Mutating an antibody Fv against a Bacillus MoaF-related protein

The antibody covers a surface of the Bacillus MoaF-related domain-containing protein built from beta strands and their connecting loops. The strands display aromatic and aliphatic side chains mixed with glutamates and glutamines, while the loops are largely polar and charged.

Target sequence: MQTFIGRKVKVSYENGLVFQVNYLSETKLRWEALEGPKKGQAGEETITSMEVRPGIYFLNWVEEDGLTISQILNLHEMKLNTFMTFDQGEGRQSLFETAIVEDLSAK

Starting Fv: VH: QVQLVQSGAEVKKPGASVKVSCKAFGYTFTGHSMHWVRQAPGQGLEWVGWIYARSGITRYAQKFQGRVTMTRDTSISTAYMELSRLRSDDTAVYYCARDNPSGFLPGLDYWGQGTMVTVSS VL: DIQMTQSPSSVSASVGDRVTIACQASQSVKDWLNWYQQRPGKAPQLLIYKASLLGSGVPSRFSGSGSGTDFTLTINSLQPEDFATYYCQQTLSATNTFGGGTKLEIK

Predicted starting complex, target first:
């Protein structure tokens, strides 16, 4: 069992986006936008996960619109690094974003 | 293939209400928010608000708070904007525009053809 | 709401010219800034998102730059189809705002 499973976290990106994320299982997460242009919107994603080493997880999924997401969740530093790719007709492009993680589970 | 088709032009008197529709084609309606943007004759774009199609949650520009109501009917992939207590300065073209589904890449990527609303005595 | 100010309100230029258009936010919007092109009698079209990423089908003569409060749209080697009105839009907050527009006219 991976240690990120069952956690509810607040993810605060340097770009100003804030999400609440529930890691429901090794293959499912739910997100809700708390701050940003999509505030109040929510979704559920089917993910692929891997433990890189204890406390560090590699999470991957594809969203309905074709956006691809790869993340490193570091529970030692409470940080999330997110790489995403997308194609809006001009070839595949990418962005890299960094976030601070706060565990909400035991509260 | 994404297309937004709006209802026809309206002529209203001051004090009335108007409801504009925007029917969506070619994408999963519930995955996106729909924005409403207006443009008075010879003027710039003015953001009115958005509705998230899945939940019906809305955000309105402060100027329109209390006079605008945005709704949707997910069974027919249609968004609505209703503006009440109309005044002559509400005369404008009202556009619906689909937001990019990504929270990381917001942008109004497809626009309806616009609906002219004229408010005159 | 975050106020967006565009300058100049209009500019006259010739085919082949290089044009720059400015957009200023009342507070930092980081890189959450889009540009739209509106040709006469048409709905607006997304030109640039995230300050510098080209929208689908947008020619490379268009470029965007800036972050924080000051942003620039540049058009290199103006073409006849580029005579239009250009709008910036901040997307940092859930309550969006547009700039007042810059009308680009043929000299």

The prefixes H: and L: mark the binder's heavy and light chains, and unprefixed residues belong to the target. Numbering is sequential along each chain. All structures here are predicted, and every outcome rests on the prediction model's interface score, without experimental confirmation. The starting Fv serves as the first lead.

The first mutant, H:S102R, scores about level with the start. This CDR-H3 serine only grazes K38 and L67, whereas arginine lies against W31 and forms salt bridges with E45 and E63. The contacts do not show why this brings no benefit, and the serine stays.

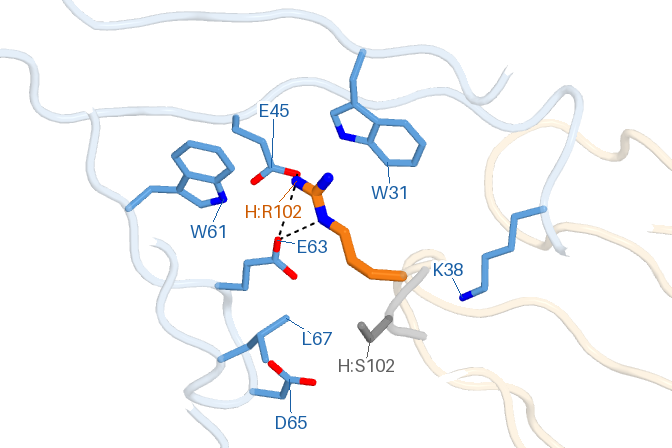
H:S102R near W31, E45 and E63, with the old side chain in gray, the new one in orange and target residues in blue. Dashes in these pictures mark polar contacts in a single prediction; only those that persist from model to model count as bonds in the text.

H:Y52K comes out far behind in the prediction. In the current lead, this CDR-H2 tyrosine rests on Q41 and hydrogen bonds to the backbone of A42. The mutant cannot be placed reliably on the target, so there are no new contacts to interpret.

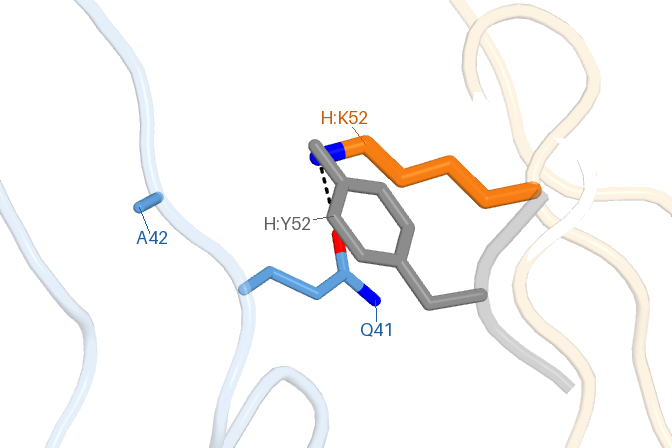
H:Y52K with target residues Q41 and A42.

H:G103K is superior by the score and becomes the current lead. The CDR-H3 glycine hardly reaches the target, but lysine stretches along F19 and W31 and forms salt bridges with E45 and E63. It probably suits this site because its hydrocarbon stem can cover aromatic rings while its charged tip meets the acids.

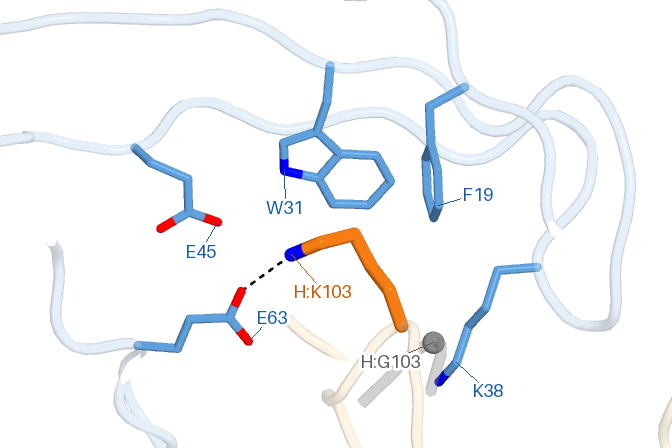
H:G103K with F19, W31, E45 and E63.

H:Y52R/H:N100L/H:K103N is inferior to the current lead by the score. H:R52 hydrogen bonds to Q41 in place of A42, and H:L100 in CDR-H3 adds contact with Q88. H:N103 still touches F19 and W31 but forms no salt bridges. Losing that charge is a plausible cost, though the mutations cannot be judged separately.

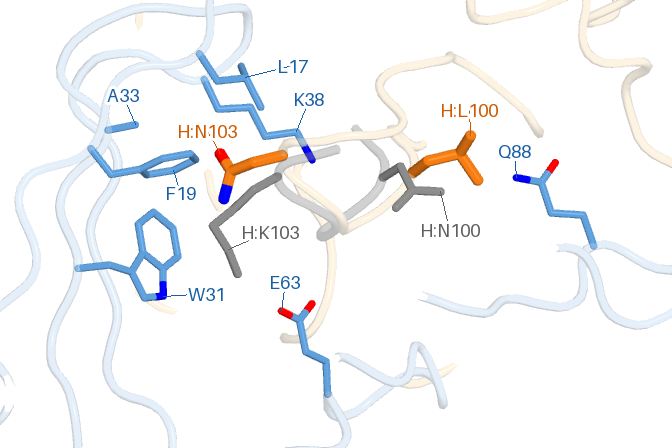
H:K103N and H:N100L with F19, W31, K38, E63 and Q88.

H:P101Y leaves the prediction about unchanged and is not kept. The CDR-H3 proline sits against D65, while tyrosine also reaches G66, L67 and F86 and hydrogen bonds to the D87 backbone. Hydrogen bonds from H:Y52 to A42 and from H:N100 to K38 disappear, perhaps offsetting the wider footprint.

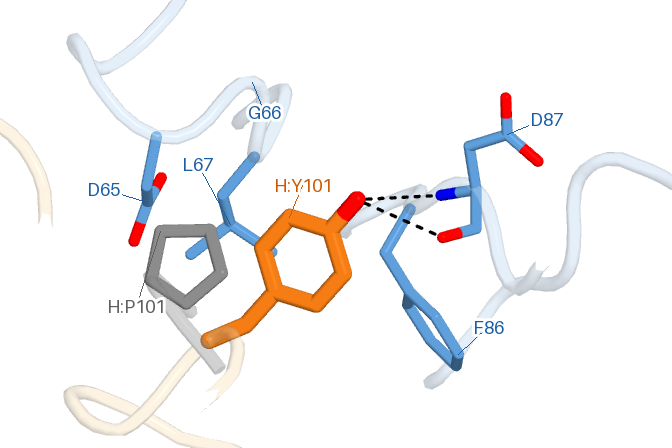
H:P101Y with D65, L67, F86 and D87, the old binder laid onto the new pose.

With H:N100Y, the score is much the same. Tyrosine preserves the asparagine's backbone hydrogen bond to K38, adds a hydrogen bond to D65 and touches Q88. The position appears to have room for a larger polar residue, but the current lead keeps asparagine.

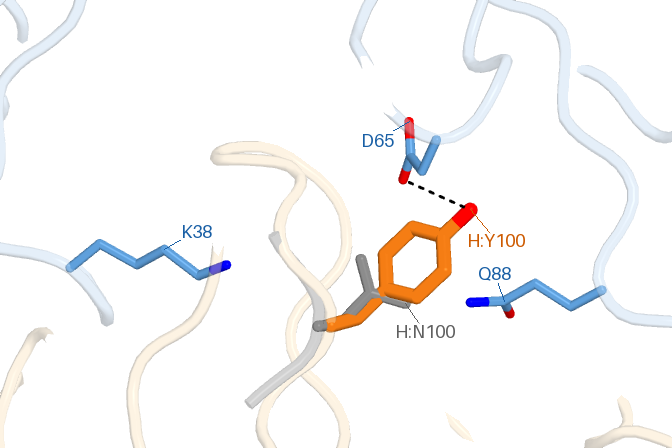
H:N100Y with K38, D65 and Q88.

H:Y52H comes out behind. Histidine maintains the contact with Q41 but loses the hydrogen bond to the A42 backbone. The smaller ring may lack the necessary reach, and a new hydrogen bond from H:S33 to Q41 does not seem to compensate.

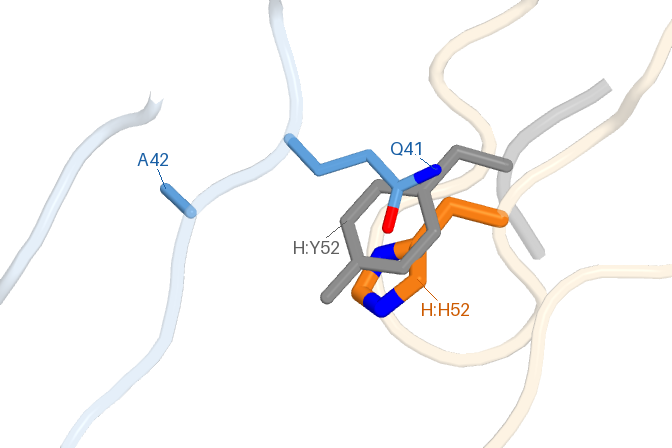
H:Y52H with Q41 and A42.

H:S33D/H:I57L/L:K30Y comes out ahead in the prediction, and all three mutations enter the current lead. In CDR-H1, a serine that only brushes Q41 becomes an aspartate that hydrogen bonds to it and forms a salt bridge with K38. In CDR-H2, leucine settles against G40 and Q41, where isoleucine makes little contact. In CDR-L1, tyrosine trades the lysine's hydrogen bond to the E14 backbone for packing against N15 and G16. Elsewhere, H:R54 pairs with E64 as H:T28 leaves it, and H:Y52 loses its bond to A42. Charge pairing and closer fit may both help, but no single mutation can take the credit.

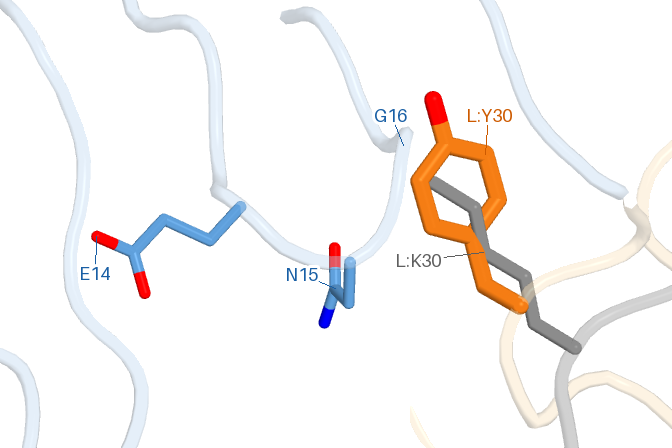
L:K30Y with E14, N15 and G16.

H:N100I/H:K103L/L:N96E is far inferior by the score. Isoleucine loses the asparagine's hydrogen bonds to K38 and Q88. H:L103 still covers F19 and W31 but cannot form the salt bridge with E63, and the CDR-L3 position makes no consistent target contact before or after. Hydrophobic contact alone seems a poor substitute for these polar interactions.

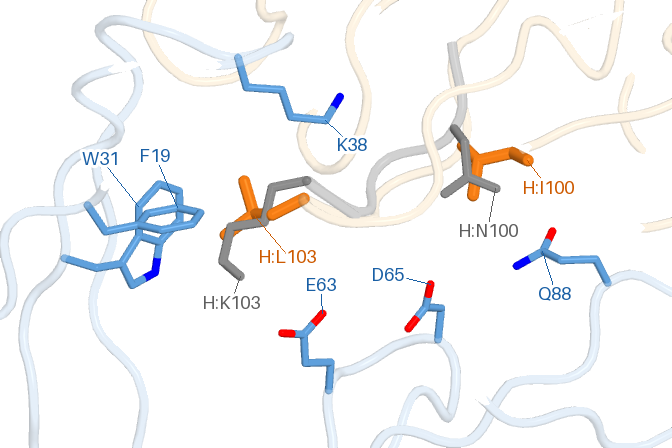
H:K103L and H:N100I with F19, W31, K38, E63 and Q88.

H:N100L on its own falls behind the current lead. Leucine leans on Q88, but the hydrogen bonds to Q88 and K38 are gone. Since tyrosine is tolerated and every mutant with leucine or isoleucine here trails, the position probably prefers a side chain that can hydrogen bond.

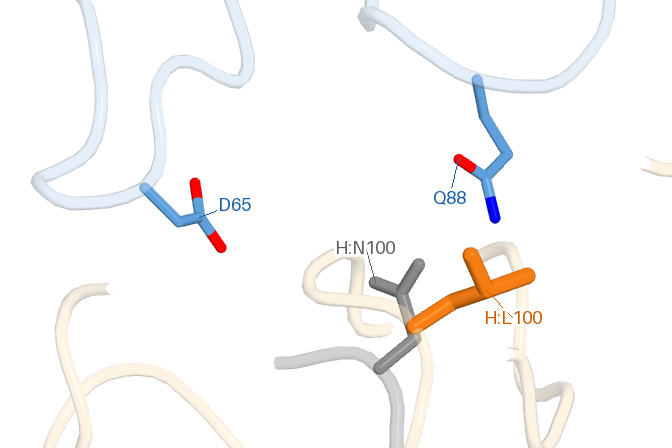
H:N100L with D65 and Q88.

H:F104Y is superior by the score and is carried forward. This CDR-H3 phenylalanine contacts Y13, L17 and M84. Tyrosine gives up Y13, retains L17 and M84, and adds F19, L67 and I69. No hydrogen bond to the target appears for the new hydroxyl, so the gain probably comes from better seating of the ring on the hydrophobic strands.

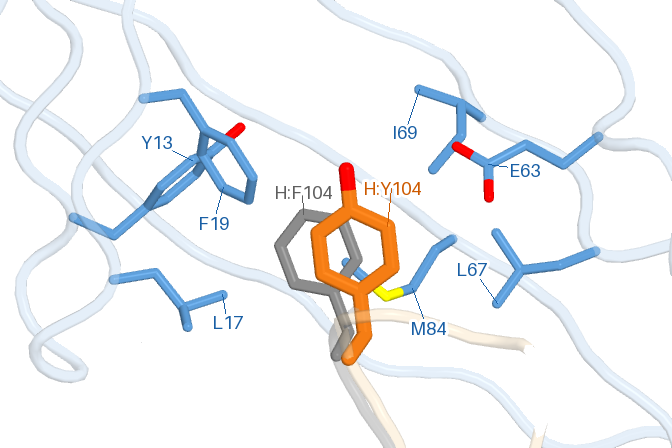
H:F104Y with Y13, L17, F19, L67, I69 and M84.

H:G31T/H:Y52N/L:W32N roughly ties with the current lead and is not adopted. H:T31 in CDR-H1 reaches E64, which glycine does not, and H:N52 adds a hydrogen bond to the existing Q41 contact. In CDR-L1, L:N32 keeps the bond to the N15 backbone but loses the tryptophan's packing with L17 and P37. Gains and losses may cancel, and neither aromatic residue looks indispensable in this combination.

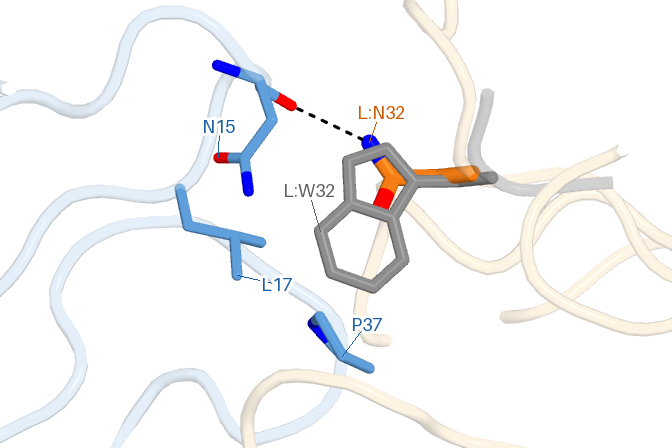
L:W32N with N15, L17 and P37.

H:S102R, now made on the current lead, comes out far behind. Where serine makes only glancing contact, arginine this time forms a salt bridge with D65 and lies over L67 and F86. Meanwhile H:Y104 loses I69 and H:L105 loses Q88. With H:K103 occupying the site by W31 and E63, the arginine may be crowding its neighbors. A mutation that is neutral in one background can be costly in another.

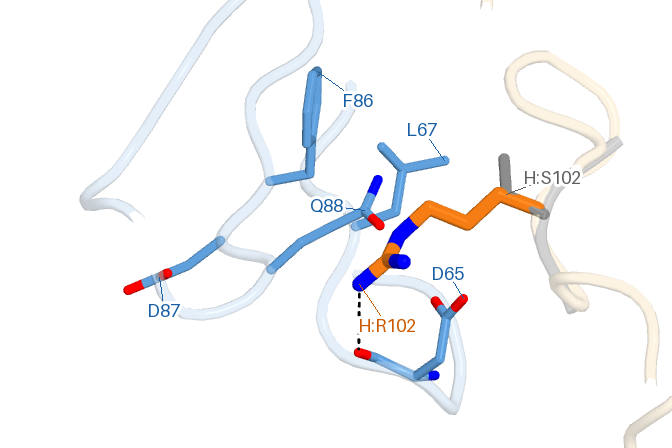
H:S102R with D65, L67, F86 and Q88.

L:T91V makes no appreciable difference to the score. Threonine and valine are similar in size, and both merely skim P37 from CDR-L3, so the hydroxyl seems to matter little. Threonine is retained.

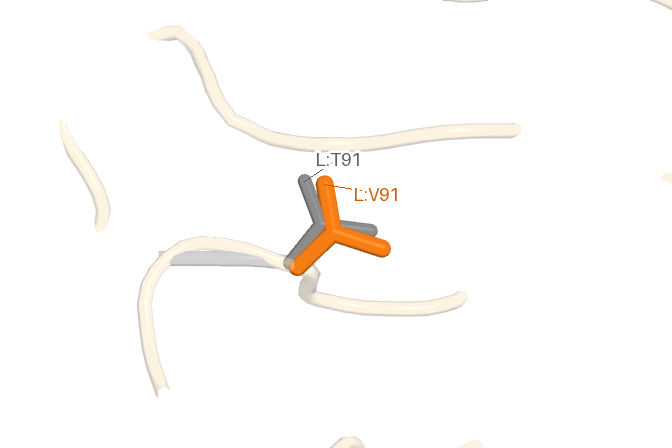
L:T91V, with no target residue close enough to be drawn.

By the score, H:G31T/H:H32Y/H:S102R is inferior. The CDR-H1 mutations add little contact, with H:T31 just grazing E64 and H:Y32, like the histidine, making no steady contact. H:R102 again pairs with D65 while its neighbors lose I69 and Q88, which makes it the likeliest cause.

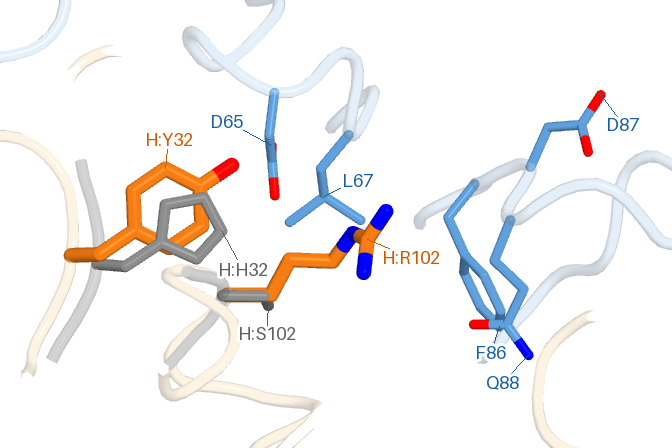
H:S102R and H:H32Y with D65, L67, F86 and Q88.

The prediction puts H:H32Y/H:P101F/H:S102R far behind. H:Y32 now touches D65, while H:F101 exchanges the proline's D65 contact for L67, F86 and Q88. H:R102 turns toward W31 and Q41, and H:N100 loses its backbone bond to K38. Adjacent bulky residues may strain the fit of CDR-H3, although their effects are not separated.

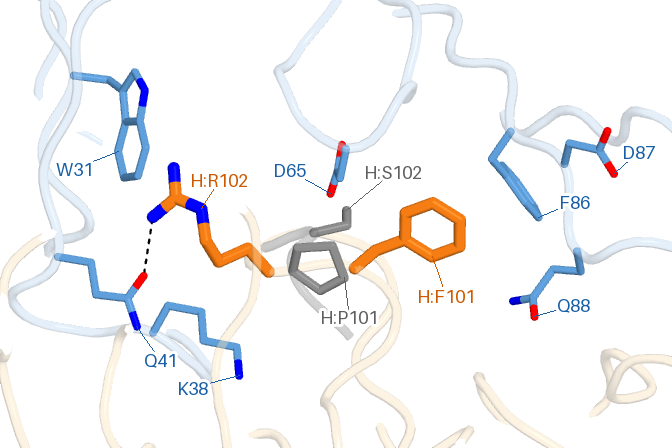
H:S102R and H:P101F with W31, Q41, D65, F86 and Q88.

H:Y104F/H:L105D/L:L92M comes out behind the current lead. Restoring phenylalanine regains Y13 but gives up I69. H:D105 loses the leucine's contact with Q88 and places a charge against F86, while L:M92 in CDR-L3 touches G16 just as leucine does. Either heavy-chain mutation could account for the drop.

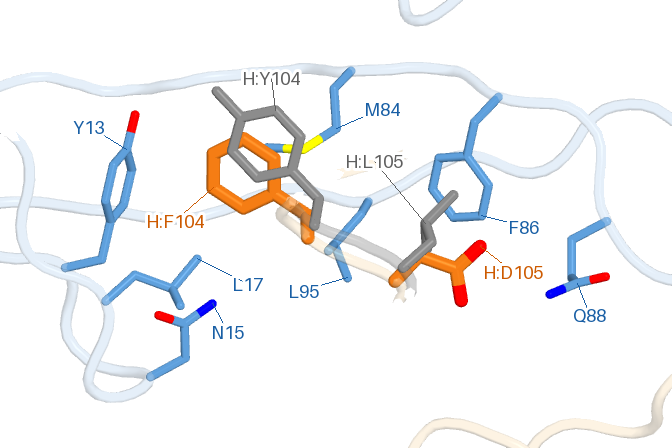
H:Y104F and H:L105D with Y13, L17, M84, F86 and Q88.

H:G31T alone scores about even with the current lead and is left out. Threonine gains a contact with E64 that glycine lacks, but touching this loop residue apparently adds little.

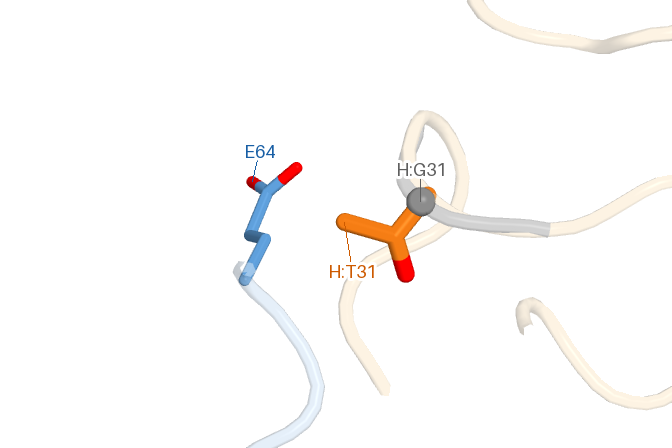
H:G31T with E64.

The best design overall is H:S33D/H:I57L/H:G103K/H:F104Y/L:K30Y. It comes out far ahead of the starting Fv, and its interface is predicted with confidence.

Final Fv: VH: QVQLVQSGAEVKKPGASVKVSCKAFGYTFTGHDMHWVRQAPGQGLEWVGWIYARSGLTRYAQKFQGRVTMTRDTSISTAYMELSRLRSDDTAVYYCARDNPSKYLPGLDYWGQGTMVTVSS VL: DIQMTQSPSSVSASVGDRVTIACQASQSVYDWLNWYQQRPGKAPQLLIYKASLLGSGVPSRFSGSGSGTDFTLTINSLQPEDFATYYCQQTLSATNTFGGGTKLEIK

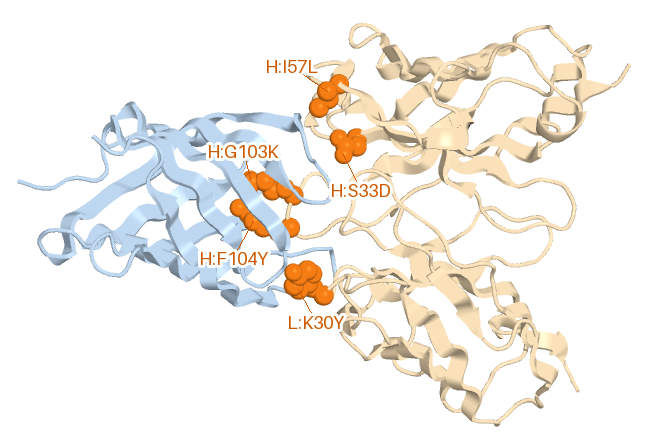
The final complex, with the target in pale blue, the binder in pale orange and side chains that differ from the start as orange spheres.

The predictions favor an interface centered on CDR-H3. The clearest preferences are a long, positively charged side chain at H:103, crossing F19 and W31 to reach E63, and a tyrosine at H:104, seated among L17, F19, L67, I69 and M84. Beside them, H:100 fares best with a side chain able to hydrogen bond, and H:L105 covers F86 and Q88. Around this core, an acid at H:33 facing K38, leucine at H:57 against G40 and Q41, and tyrosine at L:30 over N15 and G16 are favored as a group.

The predictions disfavor aliphatic residues at H:100, lysine or histidine at H:52, and arginine at H:102 once H:K103 and H:Y104 are in place. Combinations that remove the charge at H:103 or put an acid at H:105 also fall behind. Extra contact alone often changes nothing, and the designs that come ahead match the target's charges and hydrophobic patches while preserving the fit of CDR-H3.